# Design review: a helical minibinder against a Vibrio DUF2623 family protein

The target is a DUF2623 family protein from Vibrio, possibly a single domain of it, and the binder is an 83-residue miniprotein.

Target sequence: MDDAQFELGKKDGYSAGTLVSGLAMSEKPQSYAVGYIAGYASYVASMEHGIKRAAYESGKLAFRYRVPRDIIKAIVLDDILKTTDNATYEWFENGVEAELEDFDKD

Starting design: HSSGRVARRLARHYSDPRARREIIAVLRELGLEEAVEELEKIDPRDTDAVEDVLLNIFFASSNKEEARIIARLAALLRRIEAR

This is the structural model for those sequences.
Amino acid sequence: MDDAQFELGKKDGYSAGTLVSGLAMSEKPQSYAVGYIAGYASYVASMEHGIKRAAYESGKLAFRYRVPRDIIKAIVLDDILKTTDNATYEWFENGVEAELEDFDKD
Amino acid sequence: HSSGRVARRLARHYSDPRARREIIAVLRELGLEEAVEELEKIDPRDTDAVEDVLLNIFFASSNKEEARIIARLAALLRRIEAR
């Protein structure tokens, strides 16, 4: 893990107005993409009713940016959200499924 | 049927006037008036916007309420798709 790239991604993801495309992210180091998902998920989680939405969005972005799910589950679900709620874990998987379906239609 | 899949598939049917009336009716029966108000503002062909409103119902609900709501919406989805 490149800590500098992770922190840069986290700053950018937390402040994202429009999410970076999968293509644009493919030109970045994986540590940047992981940080970006973590930052965005932290922002979403801070909003009202944000825990399940953050899980959902992080699942979508894990697929979009081709980041291993286990990495994002550990960083977002376990560390940021600190969840033991199976429903929240299922929302992560729902997000992966939704992005996969959108990709297949393209 | 997962809650996410039900929301996405109902959103795809929302542009159909019959399905739209049925979706709104079920949401009103469930007491989800804020969601109905949001849906009535949205272009019914904006599938992503419709889906987001439906997802927010689940994100805002307790696990028990989510289960109750999804049971009603999944039943509706099955009726729509059986036609």

Structures and binding outcomes here are all predictions, with no experimental affinity data behind them.

The starting design sits on a mostly helical face of the target. Arginines on binder helix 1 pair with the target's acidic Glu97 and Glu101. Hydrophobic side chains on helix 4 cover the target's Tyr56 and Trp91, while acids on helices 4 and 5 meet its Arg53 and Lys52.

Each mutant is built on and compared with the reference, the best design up to that point. Replacements are always in the binder, and the residues they contact are the target's.

## 1. Arg5→Ser + Phe59→Ile

Arg5 forms a salt bridge with target Glu97, and Phe59 lies against Lys52, Arg53, Tyr56 and Trp91. This mutant is predicted to be a much weaker binder. It cannot be placed reliably, so its contacts are unknown. Losing the charge, the broad aromatic face or both could be responsible.

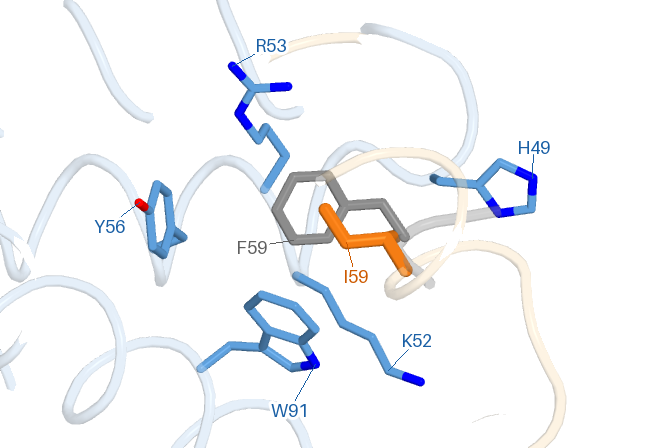
Phe59→Ile among target Lys52, Arg53, Tyr56 and Trp91, with the old side chain gray, the new one orange and target residues blue. Here and below, any dashes link polar atoms that lie close in one sampled model; the text follows the consensus of the predictions, so the two can differ.

## 2. Arg8→Gln + Phe59→Glu

Arg8 rests on target Ala98 and pairs with Glu101, while Phe59 lies by Tyr56 and Trp91. The predicted outcome for binding is a steep decline, with no dependable binding geometry. Glutamine gives up an ion pair, and glutamate may be costly to bury beside aromatic rings.

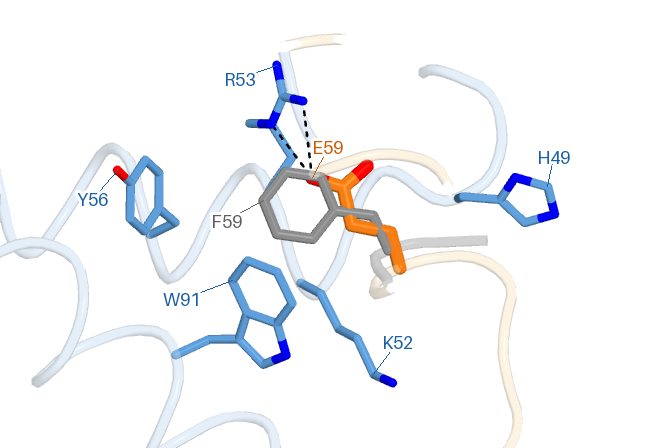
Phe59→Glu with target Lys52, Arg53, Tyr56 and Trp91.

## 3. Ser3→Trp + Arg12→Gln

Ser3 touches target Trp91. Arg12 pairs with Glu101 but also lies near the positive Lys105. The prediction for this pair: strongly unfavorable, with the binder's position unresolved. A bulky indole may not fit where serine does, and glutamine cannot keep the salt bridge.

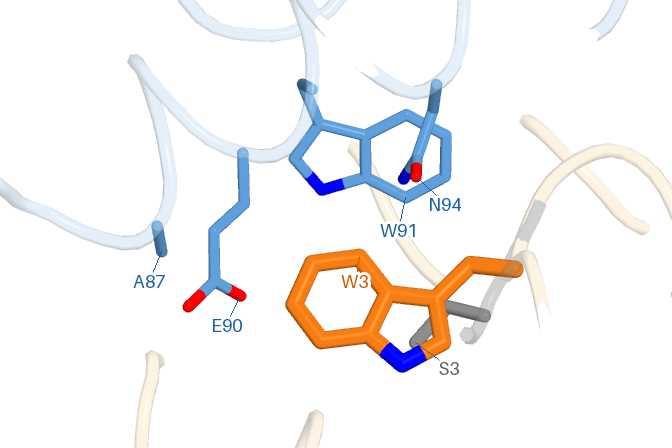
Ser3→Trp with target Glu90, Trp91 and Asn94.

## 4. Ser3→Met + Glu66→Ile

Both Ser3 and Glu66 touch target Trp91, and Glu66 also pairs with Lys52. Against the reference, the mutant is a far weaker binder in the prediction. No trustworthy complex emerges. Extra hydrophobic surface may be poor compensation for the carboxylate facing Lys52.

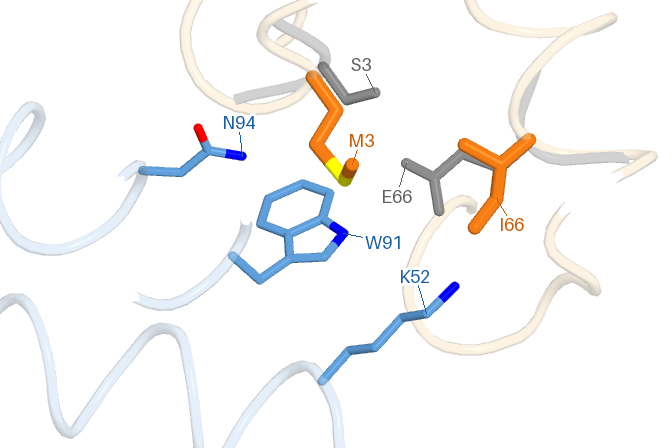
Ser3→Met + Glu66→Ile overlaid on the reference pose, with target Lys52, Trp91 and Asn94.

## 5. Ser3→Ala + Phe59→Tyr

Ser3 and Phe59 both contact target Trp91; one loses a hydroxyl and the other gains one. The computed outcome is a sharp decline in binding, and the docking is uncertain. The site around Phe59 may lack room for a polar tip, though the serine hydroxyl could also matter.

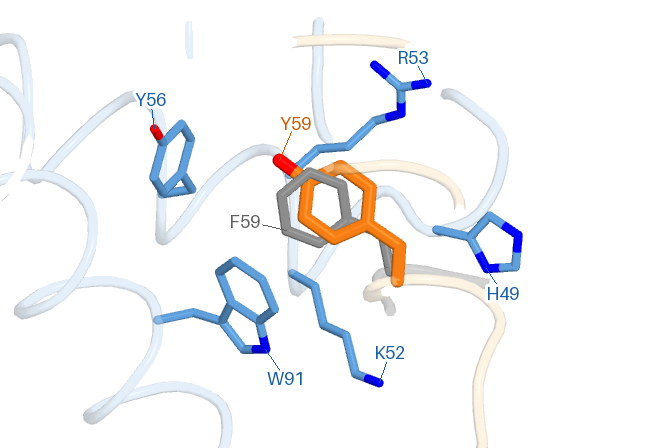
Phe59→Tyr with target Lys52, Arg53, Tyr56 and Trp91.

## 6. Arg5→Gln + Arg18→Glu

Arg5 pairs with target Glu97, while Arg18, on helix 2, has no lasting contact with the target. The predicted effect: favorable, and both replacements enter the reference.

Gln5 lies against Glu97 and hydrogen-bonds to Glu101, and Glu18 remains out of contact. Binder Arg8 gains a salt bridge to Asp102 and a hydrogen bond to the Ala98 backbone, and Ser3 gains a hydrogen bond to Asn94. Helix 1 seems to seat better, although the distant charge reversal may contribute.

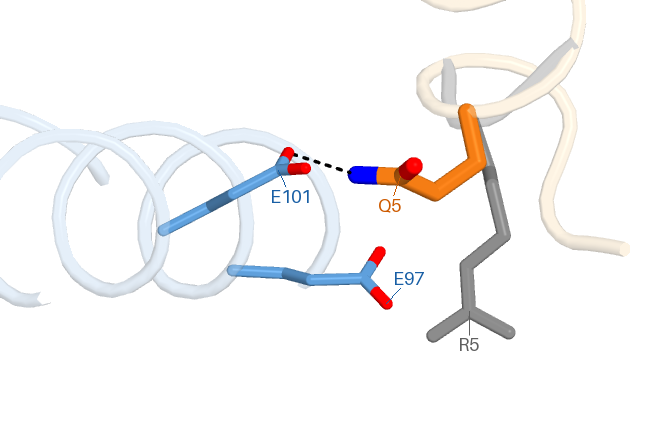
Arg5→Gln with target Glu97 and Glu101.

## 7. Arg8→His + Glu51→Leu

Arg8 now engages target Ala98, Glu101 and Asp102, whereas Glu51 only grazes Tyr56. This variant is predicted to bind much more weakly. His8 keeps Ala98 and hydrogen-bonds to Tyr56, but the salt bridges disappear, and Leu51 makes no persistent contact. Binder Gln5 shifts its hydrogen bond from Glu101 to Glu97. Histidine, shorter and mostly neutral, probably cannot hold the acidic patch.

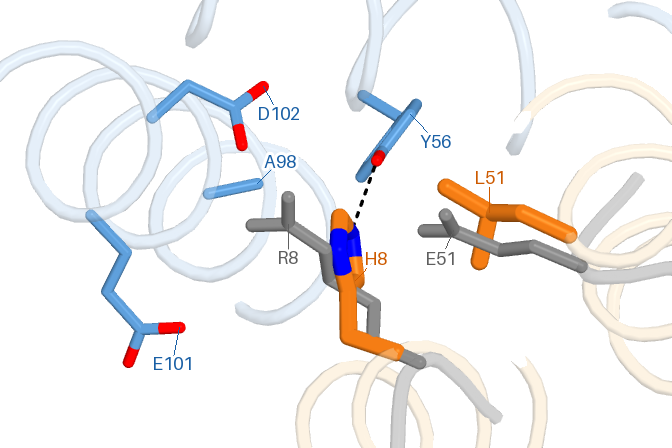
Arg8→His + Glu51→Leu with target Tyr56, Ala98, Glu101 and Asp102.

## 8. Asp52→Glu + Asn56→Gln

Binder Asp52 and Asn56 both hold target Arg53, by a salt bridge and a hydrogen bond respectively. The predicted outcome is an improvement, and the pair is carried forward. Glu52 and Gln56 make the same contacts as before. An extra methylene on each may let them reach the arginine with less strain, but the contacts alone do not explain the gain.

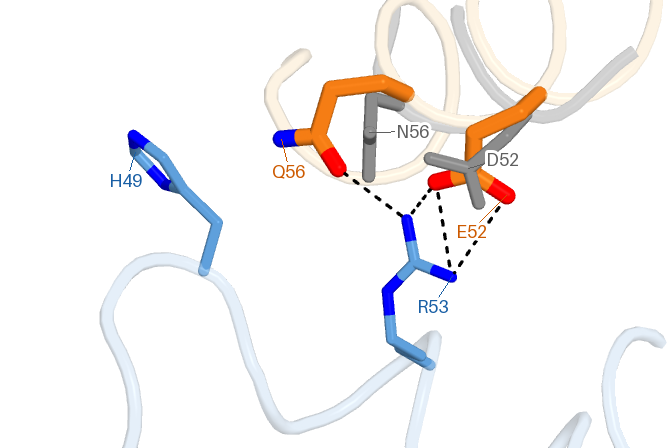
Asp52→Glu + Asn56→Gln with target His49 and Arg53.

## 9. Ser3→Phe + Gln56→Asp

Ser3 touches target Trp91 and hydrogen-bonds to Asn94, while Gln56 hydrogen-bonds to Arg53. The computed effect: strongly unfavorable. Phe3 keeps Trp91 but loses Asn94, and Asp56 forms a salt bridge with Arg53. The new ion pair does not rescue the mutant, perhaps because the ring crowds helix 1 or because Arg53 already has an acidic partner.

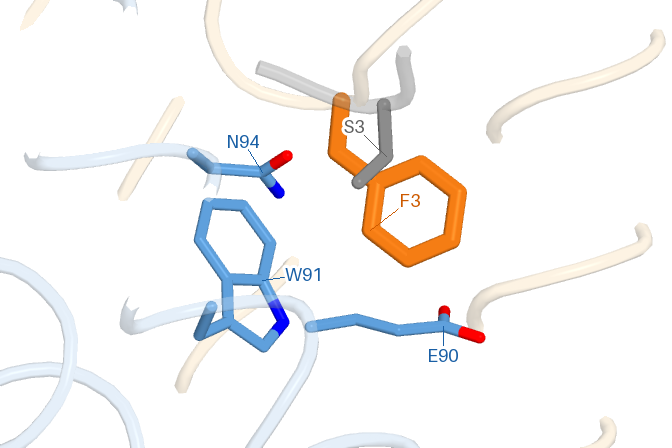
Ser3→Phe with target Glu90, Trp91 and Asn94.

## 10. Arg12→Glu + Leu55→Pro

Arg12 pairs with target Glu101, and Leu55 covers Tyr56 and Trp91. The mutant is expected to be a much weaker binder than the reference. Glu12 puts negative charge beside Glu101, and several helix 1 hydrogen bonds to the target vanish. Pro55 still touches both rings, but proline lacks a backbone NH and probably distorts helix 4.

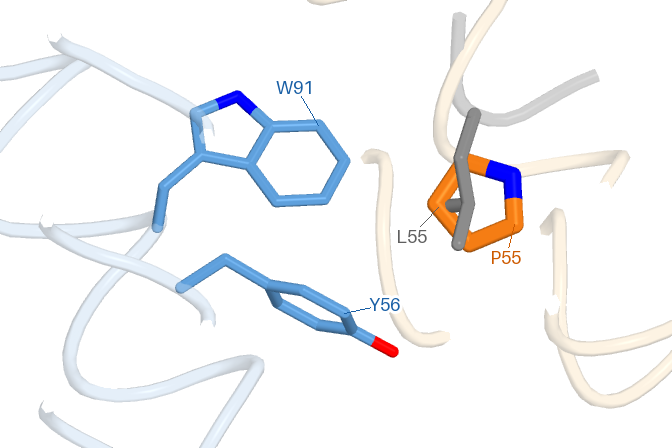
Leu55→Pro with target Tyr56 and Trp91.

## 11. His1→Met + Ile70→Ala

Neither His1, at the N-terminus, nor Ile70, on helix 5, keeps contact with the target. The modelled outcome is an improvement in binding, so this mutant becomes the reference. Both new residues stay off the interface, and binder Ser2 and Ser3 lose their hydrogen bonds to Glu97 and Asn94. The contacts do not account for the gain, but those bonds appear dispensable.

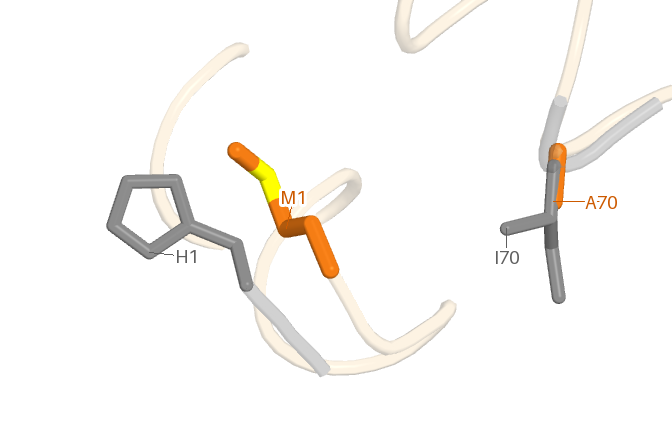
His1→Met + Ile70→Ala, with no target residue near enough to draw.

## 12. Arg12→Met + Glu66→Gln

Arg12 pairs with target Glu101. Glu66 pairs with Lys52, and both touches and hydrogen-bonds to Trp91. The prediction: strongly unfavorable. Met12 merely brushes Lys105, while Gln66 keeps Trp91 and holds Lys52 by a neutral hydrogen bond. Both salt bridges are gone, which suggests that similar shape cannot substitute for charge at one or both sites.

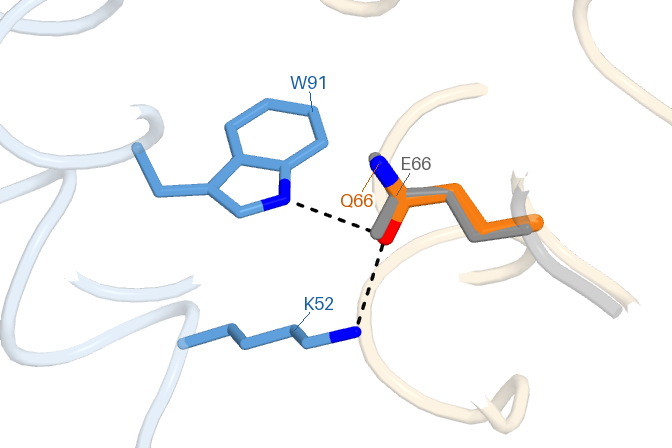
Glu66→Gln with target Lys52 and Trp91.

## 13. Gln5→Ile + Phe58→Gln

Gln5 touches target Glu97 and hydrogen-bonds to Glu101, and Phe58 leans on Trp91. This mutant is a weaker predicted binder. Ile5 spreads over Glu97, Ala98 and Glu101, and Gln58 still meets Trp91. However, binder Arg8 and Arg12 both lose their salt bridges to Glu101. The added nonpolar contact may disturb that polar network, and an amide probably covers tryptophan less well than a ring.

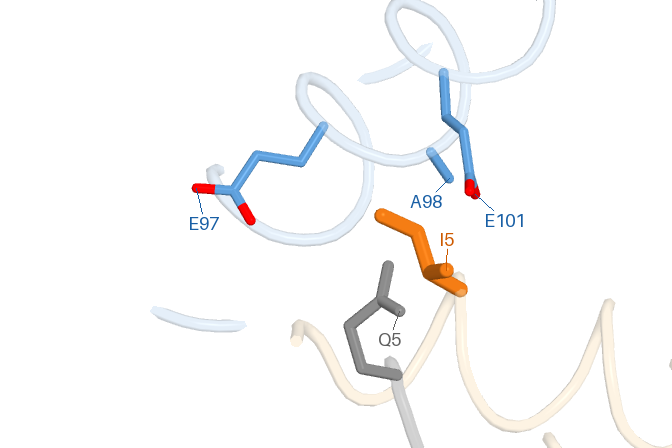
Gln5→Ile with target Glu97, Ala98 and Glu101.

## 14. Ser2→Thr + Phe59→Leu

Ser2 skims target Asn94 and Glu97, while Phe59 spans Lys52, Arg53, Tyr56 and Trp91. The predicted outcome is a large decline in binding. Thr2 only skims Asn94, and Leu59 keeps its neighbors except Tyr56. Since position 2 is peripheral, the likelier cause is that leucine underfills the site.

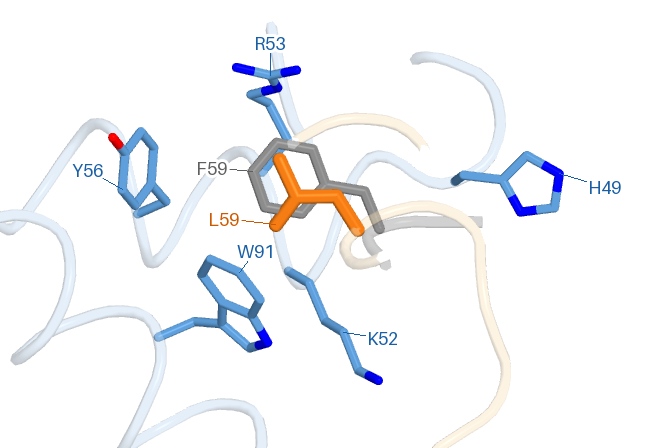
Phe59→Leu with target Lys52, Arg53, Tyr56 and Trp91.

## 15. Gln5→Ala + Phe58→Asp

Gln5 engages target Glu97 and Glu101, and Phe58 rests against Trp91. The expected effect on binding: strongly unfavorable. Ala5 loses Glu101 and hardly reaches Glu97, and binder Arg8 loses its hydrogen bond to Ala98. Asp58 gains a backbone hydrogen bond with Lys52 and still touches Trp91, but a carboxylate is probably a poor cover for an indole.

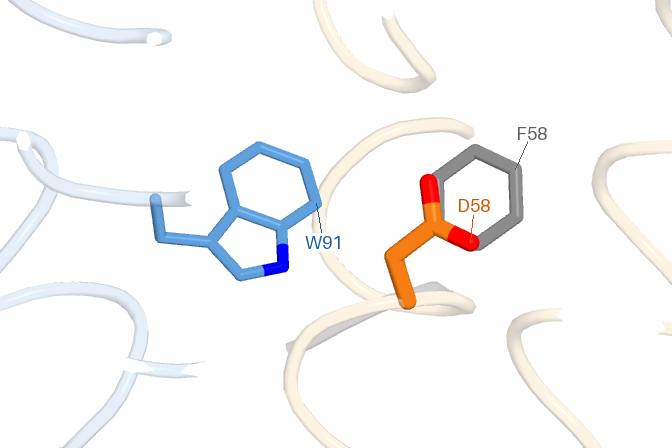
Phe58→Asp with target Trp91.

## 16. Phe59→Ile + Ser62→Asn

Phe59 contacts target Lys52, Arg53, Tyr56 and Trp91, while Ser62, in a loop, lightly touches Lys52. The mutant is computed to be a far weaker binder. Asn62 remains marginal, but Ile59 retains only Arg53 and Trp91, and binder Ser61 loses its backbone hydrogen bond to Lys52. Isoleucine probably lacks the ring's reach, though the loop change may contribute.

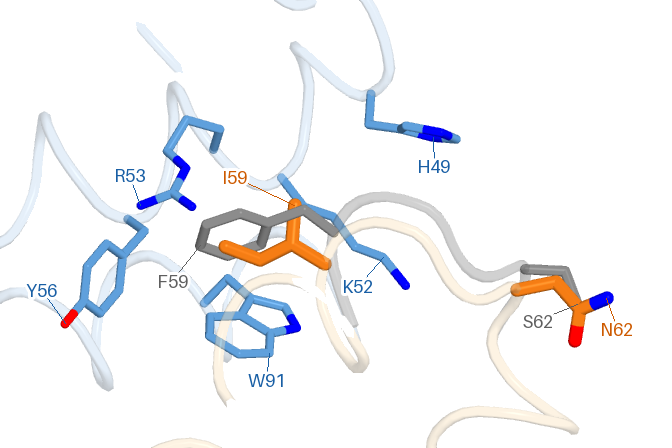
Phe59→Ile + Ser62→Asn with target Lys52, Arg53, Tyr56 and Trp91.

## 17. Gln5→Glu + Arg8→Asp

Gln5 and Arg8 share target Glu101, and Arg8 also holds Ala98 and Asp102. The outcome for predicted binding is a steep decline. Glu5 falls out of contact, Asp8 sits near the negative Glu101, and binder Gln56 loses its hydrogen bond to Arg53. Repulsion from the acidic patch is the likely reason.

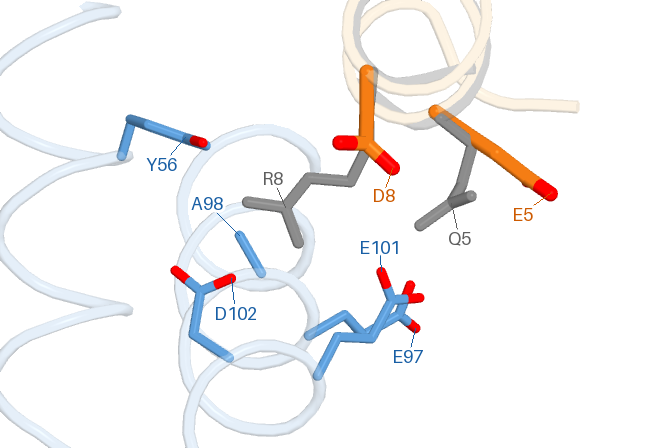
Gln5→Glu + Arg8→Asp with target Glu97, Ala98, Glu101 and Asp102.

## 18. Arg8→Val + Arg12→Ala

Both arginines pair with target Glu101, and Arg8 also with Asp102. The predicted effect: unfavorable. Val8 just reaches Tyr56, Ala12 is out of contact, and binder Gln5 loses its hydrogen bond to Glu101. Lost ion pairs probably explain the decline. It is milder than for some mutants that remove just one arginine, so their accompanying replacements may matter too.

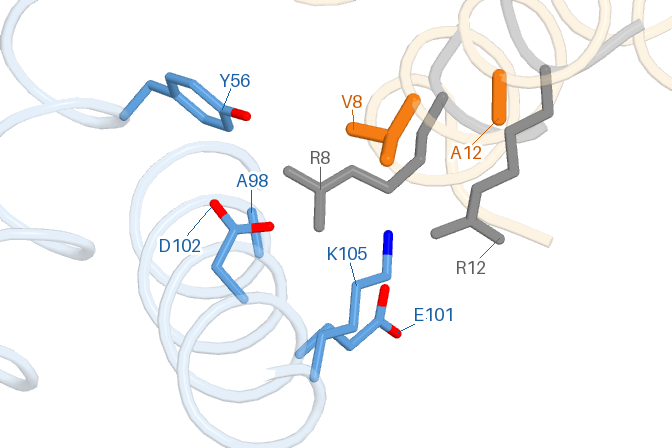
Arg8→Val + Arg12→Ala with target Tyr56, Ala98, Glu101, Asp102 and Lys105.

## 19. Phe59→Asn + Ala60→Val

Phe59 lies among target Lys52, Arg53, Tyr56 and Trp91, and Ala60 touches His49. This mutant is predicted to be a much weaker binder, with no reliable placement on the target. A small polar amide probably cannot fill the ring's site, and valine may crowd His49.

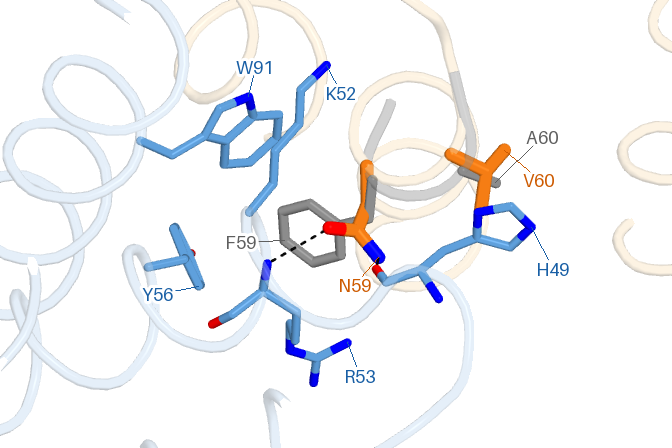
Phe59→Asn + Ala60→Val with target His49, Lys52, Arg53, Tyr56 and Trp91.

## The best design

Mutant 11 is the best overall, carrying His1→Met + Arg5→Gln + Arg18→Glu + Asp52→Glu + Asn56→Gln + Ile70→Ala. Its predicted binding is far better than the starting design's, and its interface is modelled with confidence.

Final design: MSSGQVARRLARHYSDPEARREIIAVLRELGLEEAVEELEKIDPRDTDAVEEVLLQIFFASSNKEEARIAARLAALLRRIEAR

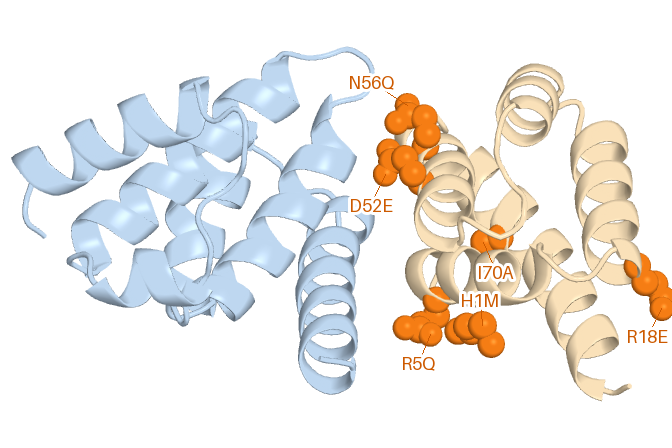
The final complex, with the target pale blue, the binder pale orange and side chains that differ from the start as orange spheres.

## What this target wants

Every mutant changes two positions, so preferences at individual positions are inferences.

The predictions favor a hydrophobic center over target Tyr56 and Trp91, built from binder Leu55, Phe58 and Phe59. Phenylalanine at 59 has the most consistent support: every mutant with Ile, Leu, Tyr, Asn or Glu there declines sharply.

Facing the target's acidic Glu97, Glu101 and Asp102, they favor binder Arg8 and Arg12 alongside a neutral Gln5. Facing its basic side, they favor binder Glu52 and Gln56 for Arg53, and Glu66 for Lys52 and Trp91. Binder Ser61 and Asn63 add hydrogen bonds to Lys52, and Asn63 also reaches Asp85. Ser3 is best kept, since larger residues and alanine alike appear only in weaker predicted binders.

The predictions argue against acids on the contact face of helix 1, polar substitutes for the phenylalanines, proline within helix 4 and neutralizing the charged anchors. The gains they show come with this core intact, from polar adjustments around it and replacements away from the interface.